# Changes to a minibinder for a DUF4258 domain-containing protein

The target is a DUF4258 domain-containing protein from the DPANN group.

Target sequence: MRKRIKYSLHAEKRMIERGISEEQIKQILEGPDFVKSEGSKRRAEKAIDERKIRIVYIEEENYIKIVTVF

Starting binder sequence: QYFSKRELAFYESLLDRMDNLLEDLLERAENAPPTEATIRAFEKEIEDFAEELIEEASKSDNEEFYDVVKNQAKSDMKYMQKDVEEEFLEKLQ

In silico complex, binder last:
Amino acid sequence: MRKRIKYSLHAEKRMIERGISEEQIKQILEGPDFVKSEGSKRRAEKAIDERKIRIVYIEEENYIKIVTVF
Amino acid sequence: QYFSKRELAFYESLLDRMDNLLEDLLERAENAPPTEATIRAFEKEIEDFAEELIEEASKSDNEEFYDVVKNQAKSDMKYMQKDVEEEFLEKLQ
Repeated sequence: MRKRIKYSLHAEKRMIERGISEEQIKQILEGPDFVKSEGSKRRAEKAIDERKIRIVYIEEENYIKIVTVF
Repeated sequence: QYFSKRELAFYESLLDRMDNLLEDLLERAENAPPTEATIRAFEKEIEDFAEELIEEASKSDNEEFYDVVKNQAKSDMKYMQKDVEEEFLEKLQ
């Protein structure tokens, strides 16, 4: 993935609350186990260190915006 | 803090519902006019939703649960309203 990653303030808050790192988000974007698309909105998930981590993001022309993480 | 199974399920549902609302608003923002009126309407949707969640929690006899829900909903609201504002600023160039 070559686009810049931008995080909503909400996503940053959820990352802190749920202990999810930027490294993990990048791992999901680079090689997701599953991706579902609905228009520009996408859901991706990946099992990392025995934890299933999910993200919701919007792919824009010049960047990817992370909306939330779970 | 110790919460009942119902209280824990409500809290998890609250997090999911706030996530879904922001997701919906940012997707809708793609096709919405970048006007002050639109921004205020989205911000009001967030506020009304947060207040609805707080109202639901206020019916519990557990005051600590109510305080936790209120703090979470108001905090989520603050960050989400700022996210909406930033989304529209980006579209104004």

All structures here are computed, and each effect comes from comparing modelled interfaces rather than from measurement.

## E86P

Against the reference, meaning the best design so far and at this point the starting binder, E86P is predicted to be severely damaging. Binder E86, in helix 3, only grazes target L9, yet the mutant has no reliable bound arrangement. So small a contact hardly explains the result. Proline lacks a backbone amide hydrogen and tends to bend helices, so it probably disturbs the stretch that carries the binder's interface residues D83, E87 and E90.

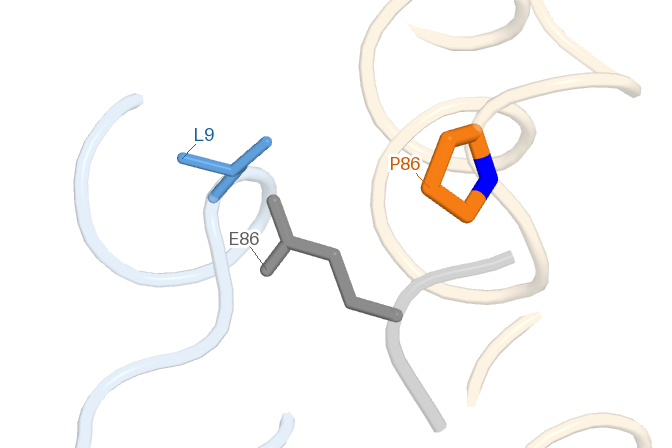
E86P near target L9, with the mutant laid onto the reference pose, the old side chain in gray, the new one in orange and target residues in blue. These views use one predicted model apiece and draw its polar contacts as dashes; the text counts only contacts that most of the models share.

## E23N

The change E23N is predicted to be damaging. In helix 1, binder E23 lies against target K41 and V56 and forms salt bridges with target K41 and R43. Asparagine keeps only the V56 contact. Elsewhere, binder E87 no longer sits close to the similarly charged target E60, but this brings no net gain. A plausible reading is that a short, neutral, polar side chain offers this site neither a complementary charge nor much nonpolar surface.

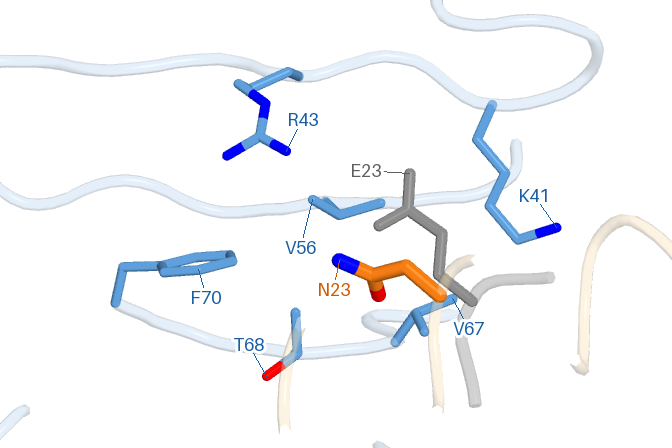
E23N with target K41, R43, V56, V67, T68 and F70.

## L15K

Heavy damage is predicted for L15K. Binder L15, in helix 1, rests against target R14, whereas the lysine mutant cannot be placed on the target with confidence. Leucine can lie along the hydrocarbon part of an arginine side chain. Lysine brings a positive charge to the same spot, so repulsion from target R14 and nearby R18 is a likely cause.

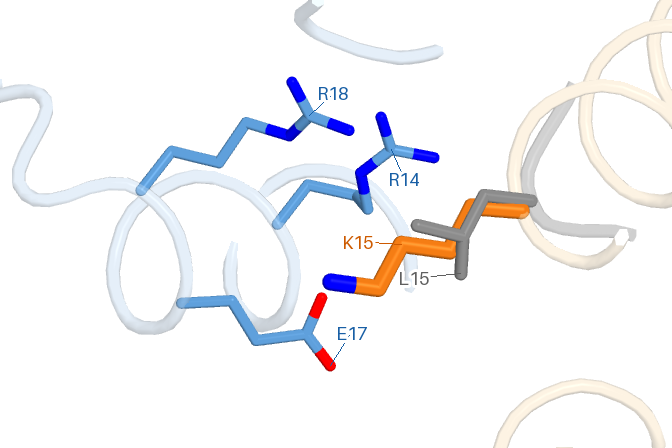
L15K with target R14, E17 and R18.

## Q72T

Q72T is predicted to be damaging as well. Binder Q72, in helix 3, makes a hydrogen bond to target E17. Threonine loses that bond and merely brushes target K13. The glutamine amide can donate a hydrogen bond to a carboxylate from the end of a long side chain, and the threonine hydroxyl is probably too close to the backbone to substitute.

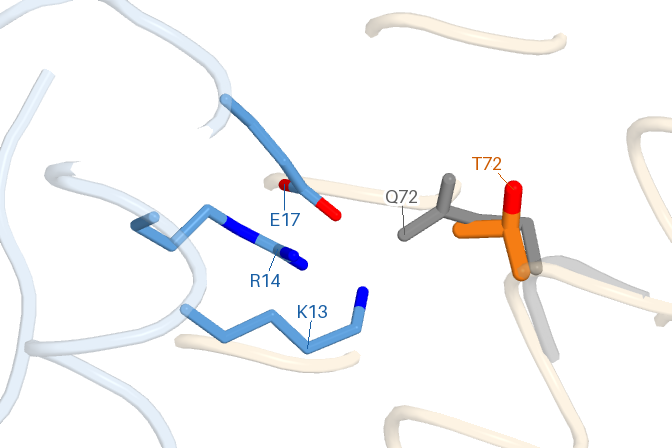
Q72T with target K13, R14 and E17.

## K82N

Relative to the reference, K82N is predicted to be damaging. Binder K82, in helix 3, packs against target L9, presumably through its hydrocarbon stem, while asparagine hardly reaches it. New contacts appear along helix 1: binder L15 meets target R18, binder D16 forms a salt bridge with that arginine, and binder D19 packs against target R14. These do not rescue the mutant, which suggests that nonpolar cover for target L9 is valuable.

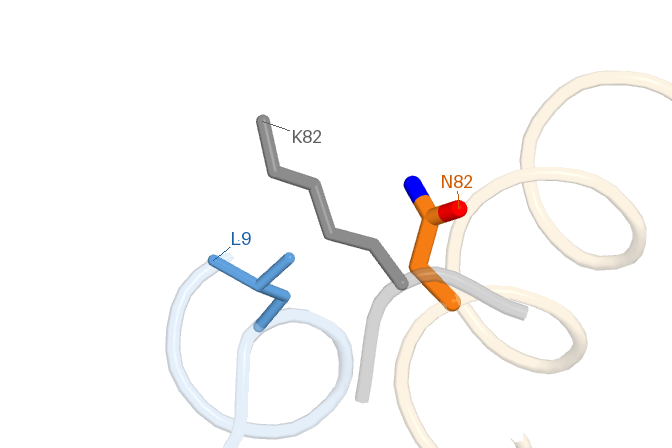
K82N beside target L9.

## E23R+Q72E

Together, E23R+Q72E are predicted to be strongly damaging. The reference uses binder E23 for salt bridges to target K41 and R43, and binder Q72 for a hydrogen bond to target E17. No trustworthy complex emerges for the mutant. Each change could set like charges together, arginine beside the two basic residues and glutamate beside the acidic one, but this mutant cannot apportion the loss.

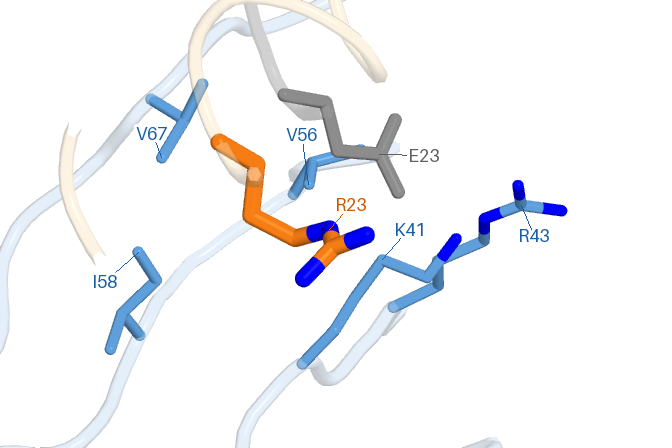
E23R, one change of the pair, with target K41, R43, V56, I58 and V67.

## D19T

The prediction for D19T is severe damage. Binder D19, in helix 1, hydrogen-bonds to target H10 and T68, packs against T68 and forms a salt bridge with target R14. With threonine, the binder's placement becomes uncertain. A carboxylate can accept several hydrogen bonds while balancing a positive charge, and a single neutral hydroxyl probably cannot hold this network together.

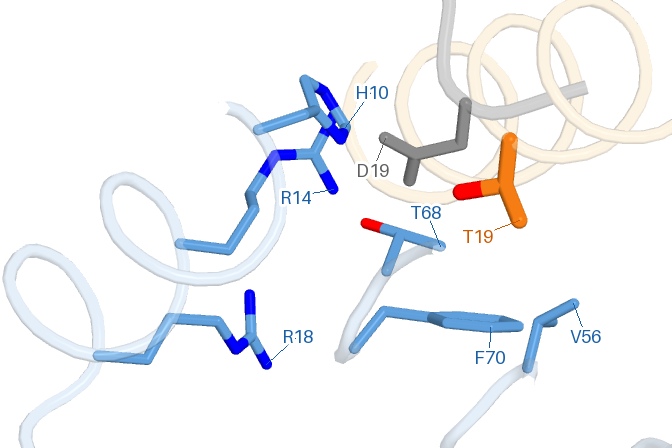
D19T with target H10, R14, R18, V56, T68 and F70.

## E27N+Q72E

The combination E27N+Q72E is predicted to be damaging. In helix 1, binder E27 has a salt bridge to target K41, which asparagine only skims. At binder position 72, glutamate gains salt bridges to target K13 and R14, but the hydrogen bond to target E17 gives way to a close approach of two negative charges. Either change may be responsible, and the new salt bridges do not ensure a better interface.

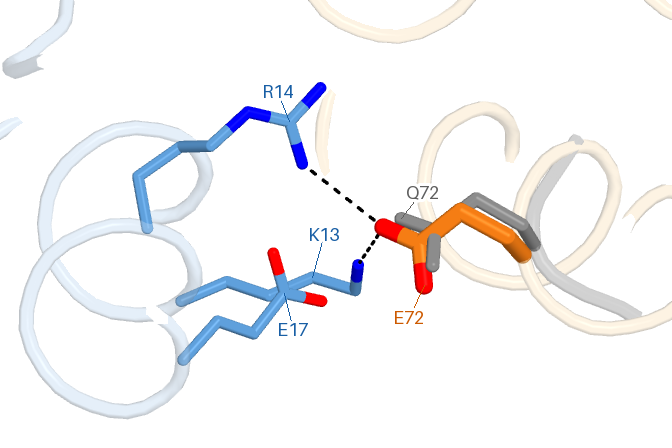
Q72E, one change of the pair, with target K13, R14 and E17.

## K82L

K82L is predicted to be advantageous, and this mutant becomes the reference. Both the old lysine and the new leucine pack against target L9, so the contact partner alone does not explain the gain. Leucine probably makes a better hydrophobic neighbour, with no charged tip to keep solvated, and it also suits a helix. This fits the poorer result with polar asparagine at the same binder position.

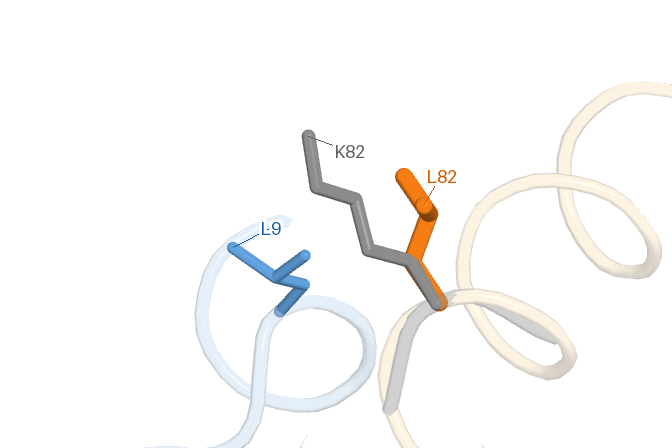
K82L beside target L9.

## L22A

On the K82L reference, L22A is predicted to be advantageous, and it is carried forward too. Binder L22, in helix 1, packs against target H10 and V67, while alanine retains only H10. The packing of binder L15 on target R14 and of binder M80 on target H10 is also lost. These losses do not account for an improvement. One possibility is that the smaller side chain lets helix 1 settle more comfortably against the target.

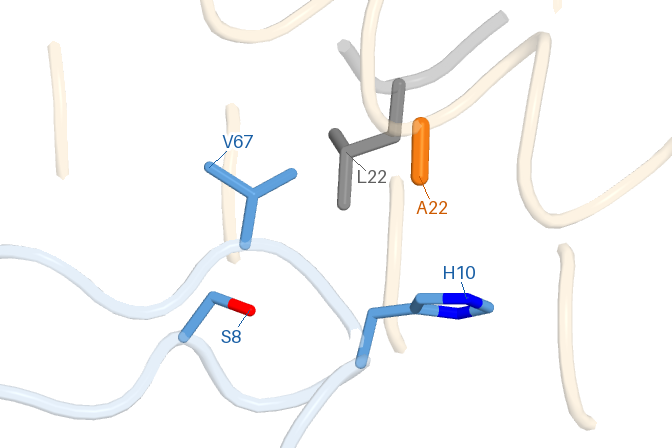
L22A with target S8, H10 and V67.

## L15Q+D19S

The double change L15Q+D19S is predicted to be very damaging. In the present reference, binder L15 has only a glancing contact with target R14. Binder D19 keeps its bonds to target H10, R14 and T68 and packs against target T68 and F70. The mutant yields no dependable complex. Loss of the carboxylate is the likelier cause, given D19T, although L15K was also harmful and neither new change is tested alone.

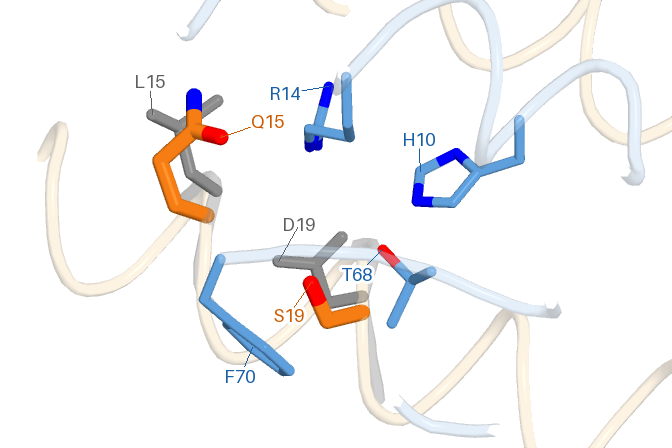
L15Q+D19S, laid onto the reference pose, with target H10, R14, T68 and F70.

## E23K+L26F

For E23K+L26F, the predicted effect is again severely damaging. Binder E23 now packs against target K41, V56 and V67 while keeping its salt bridges to K41 and R43, and binder L26, one helical turn along, also rests on target V67. The mutant has no convincing position on the target. Lysine may be repelled by the basic pair, or phenylalanine may crowd the valine, and the two effects cannot be separated.

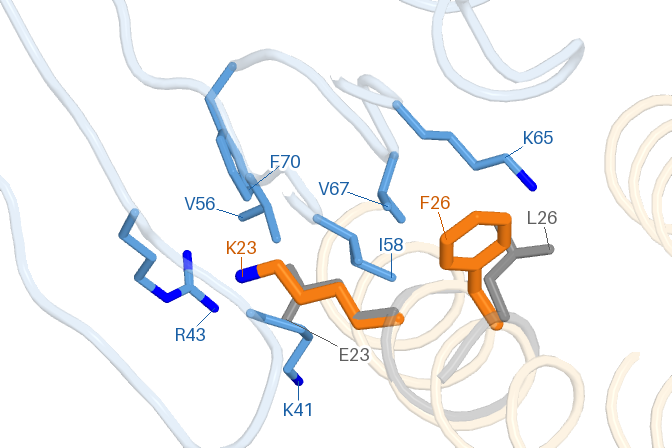
E23K+L26F, laid onto the reference pose, with target K41, R43, V56, I58, K65, V67 and F70.

## D83E

D83E is predicted to be highly damaging. Binder D83, in helix 3, packs against target S8 and L9 and hydrogen-bonds to the backbone of target L9 and H10. Glutamate preserves the charge, yet no reliable complex is found. The aspartate appears to cap the start of a target helix, where backbone amides need acceptors. Because those amides are fixed in place, one extra methylene could move the carboxylate out of register.

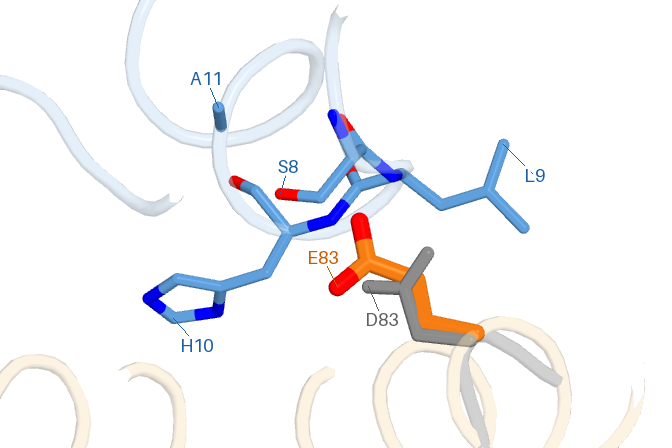
D83E, laid onto the reference pose, with target S8, L9, H10 and A11.

## E27M

E27M is predicted to be tolerated, with little difference either way, so the reference keeps its glutamate. Here binder E27 hydrogen-bonds to the side chain and backbone of target S40, packs against target S40 and K41, and forms a salt bridge with K41. Methionine gives up the polar bonds and lies against target K41 and I58. Nonpolar packing apparently compensates, suggesting that this position needs reach more than a particular charge.

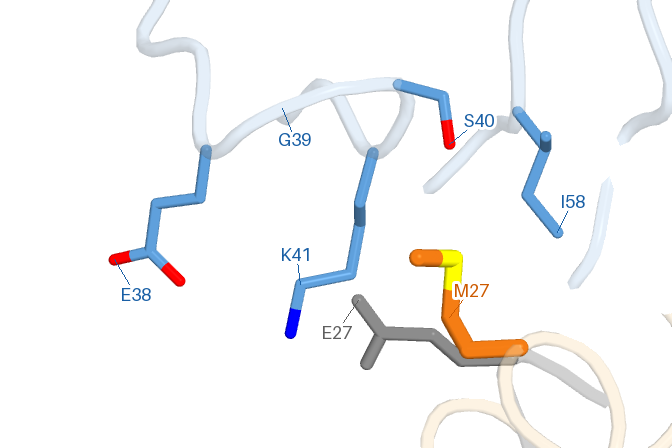
E27M with target E38, G39, S40, K41 and I58.

## E87K

The charge reversal E87K is predicted to be strongly damaging. Binder E87, in helix 3, forms a salt bridge with target K65, and lysine forms one with target E60 instead. Trading one salt bridge for another does not by itself explain so large a loss. The pairing with K65 may hold the helix in a better position, or the added positive charge may be unwelcome near that target lysine.

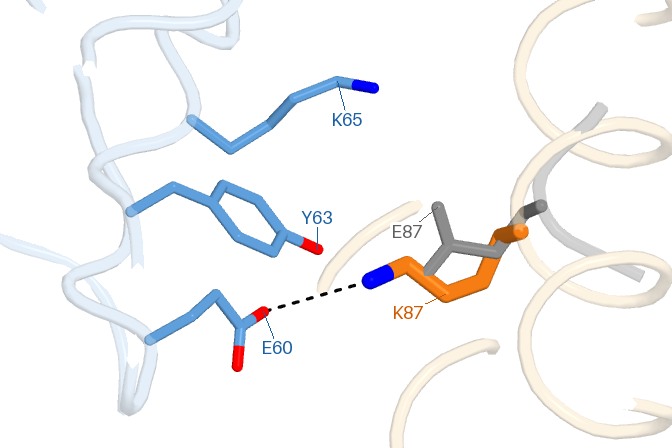
E87K with target E60, Y63 and K65.

## E23I+Y79H

As a pair, E23I+Y79H are predicted to be advantageous, and both enter the reference. At binder position 23, isoleucine gives up the salt bridges to target K41 and R43, keeps the packing against target K41, V56 and V67, and adds target T68. At binder position 79, in helix 3, histidine packs against target L9 and K13 just as tyrosine does.

Neither change is isolated, so the gain belongs to the pair. Still, the salt bridges at position 23 are evidently dispensable in this setting. Isoleucine may replace them with hydrophobic contact across the target's strands, which asparagine could not supply.

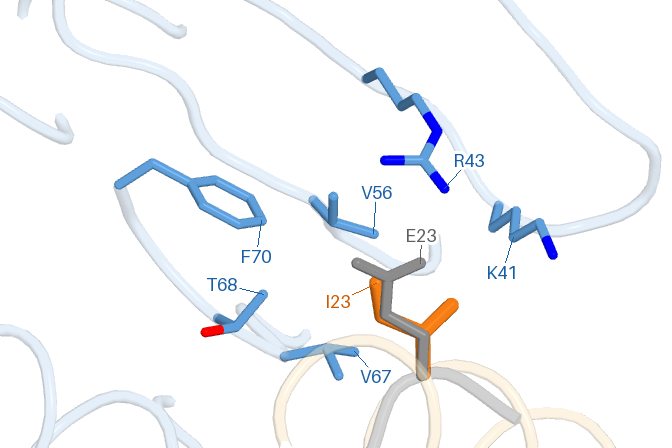
E23I, one change of the pair, with target K41, R43, V56, V67, T68 and F70.

## Q1H

Q1H is predicted to be tolerated, leaving the design about level with the reference, and it is not kept. The binder's first residue lies in a loop and makes no persistent contact with the target as either glutamine or histidine, which probably explains the indifference.

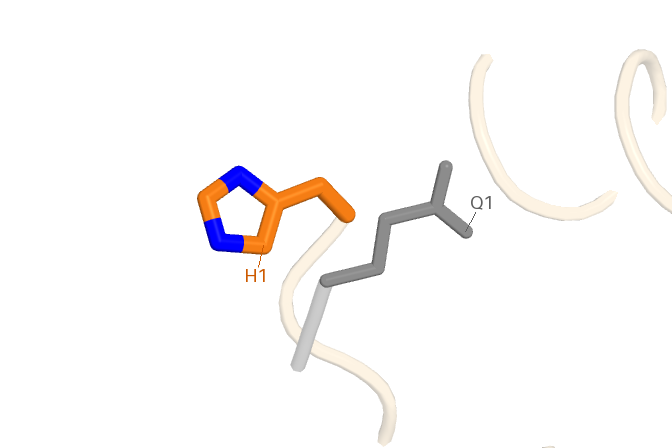
Q1H, with no target residue close enough to be drawn.

## The resulting design and what the target favors

The best design carries L22A+E23I+Y79H+K82L. It is predicted to be far better than the starting binder, and its interface is modelled with confidence.

Final binder sequence: QYFSKRELAFYESLLDRMDNLAIDLLERAENAPPTEATIRAFEKEIEDFAEELIEEASKSDNEEFYDVVKNQAKSDMKHMQLDVEEEFLEKLQ

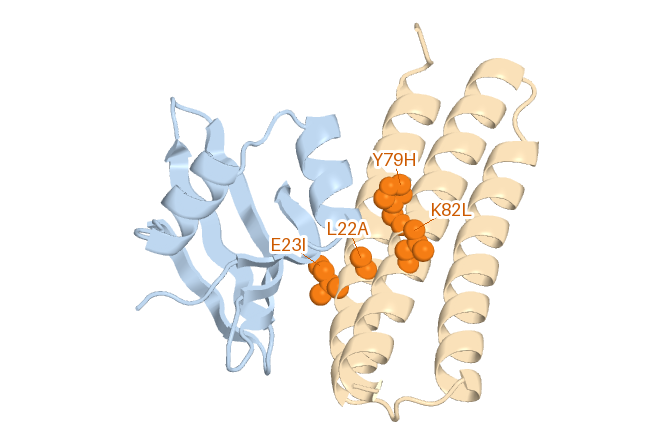
The whole final complex, with the target in pale blue, the binder in pale orange and the side chains that differ from the start as orange spheres.

The predictions favor an interface built on binder helices 1 and 3, anchored by precisely placed acids. Binder D19 links target H10, R14 and T68, binder D83 meets the backbone of target L9 and H10, and binder E87 pairs with target K65. Glutamine at binder position 72 suits target E17. Binder D76, facing target K13 and R14, and binder E90, facing target K6 and Y63, add polar contacts whose importance is untested.

Around these, the predictions favor well-fitted packing: leucine at binder position 82 against target L9, and a small alanine at 22 against target H10. Isoleucine at 23, over target V56 and V67, is favored in combination with histidine at 79, and binder L26 remains against target V67. Position 27 accepts either glutamate or methionine beside target K41.

The predictions disfavor positive charge at binder positions 15 and 87, and probably at 23, all near basic target residues. They also argue against short polar side chains at 23, 72 and 82, proline within helix 3, removing the carboxylate at 19, and lengthening the aspartate at 83.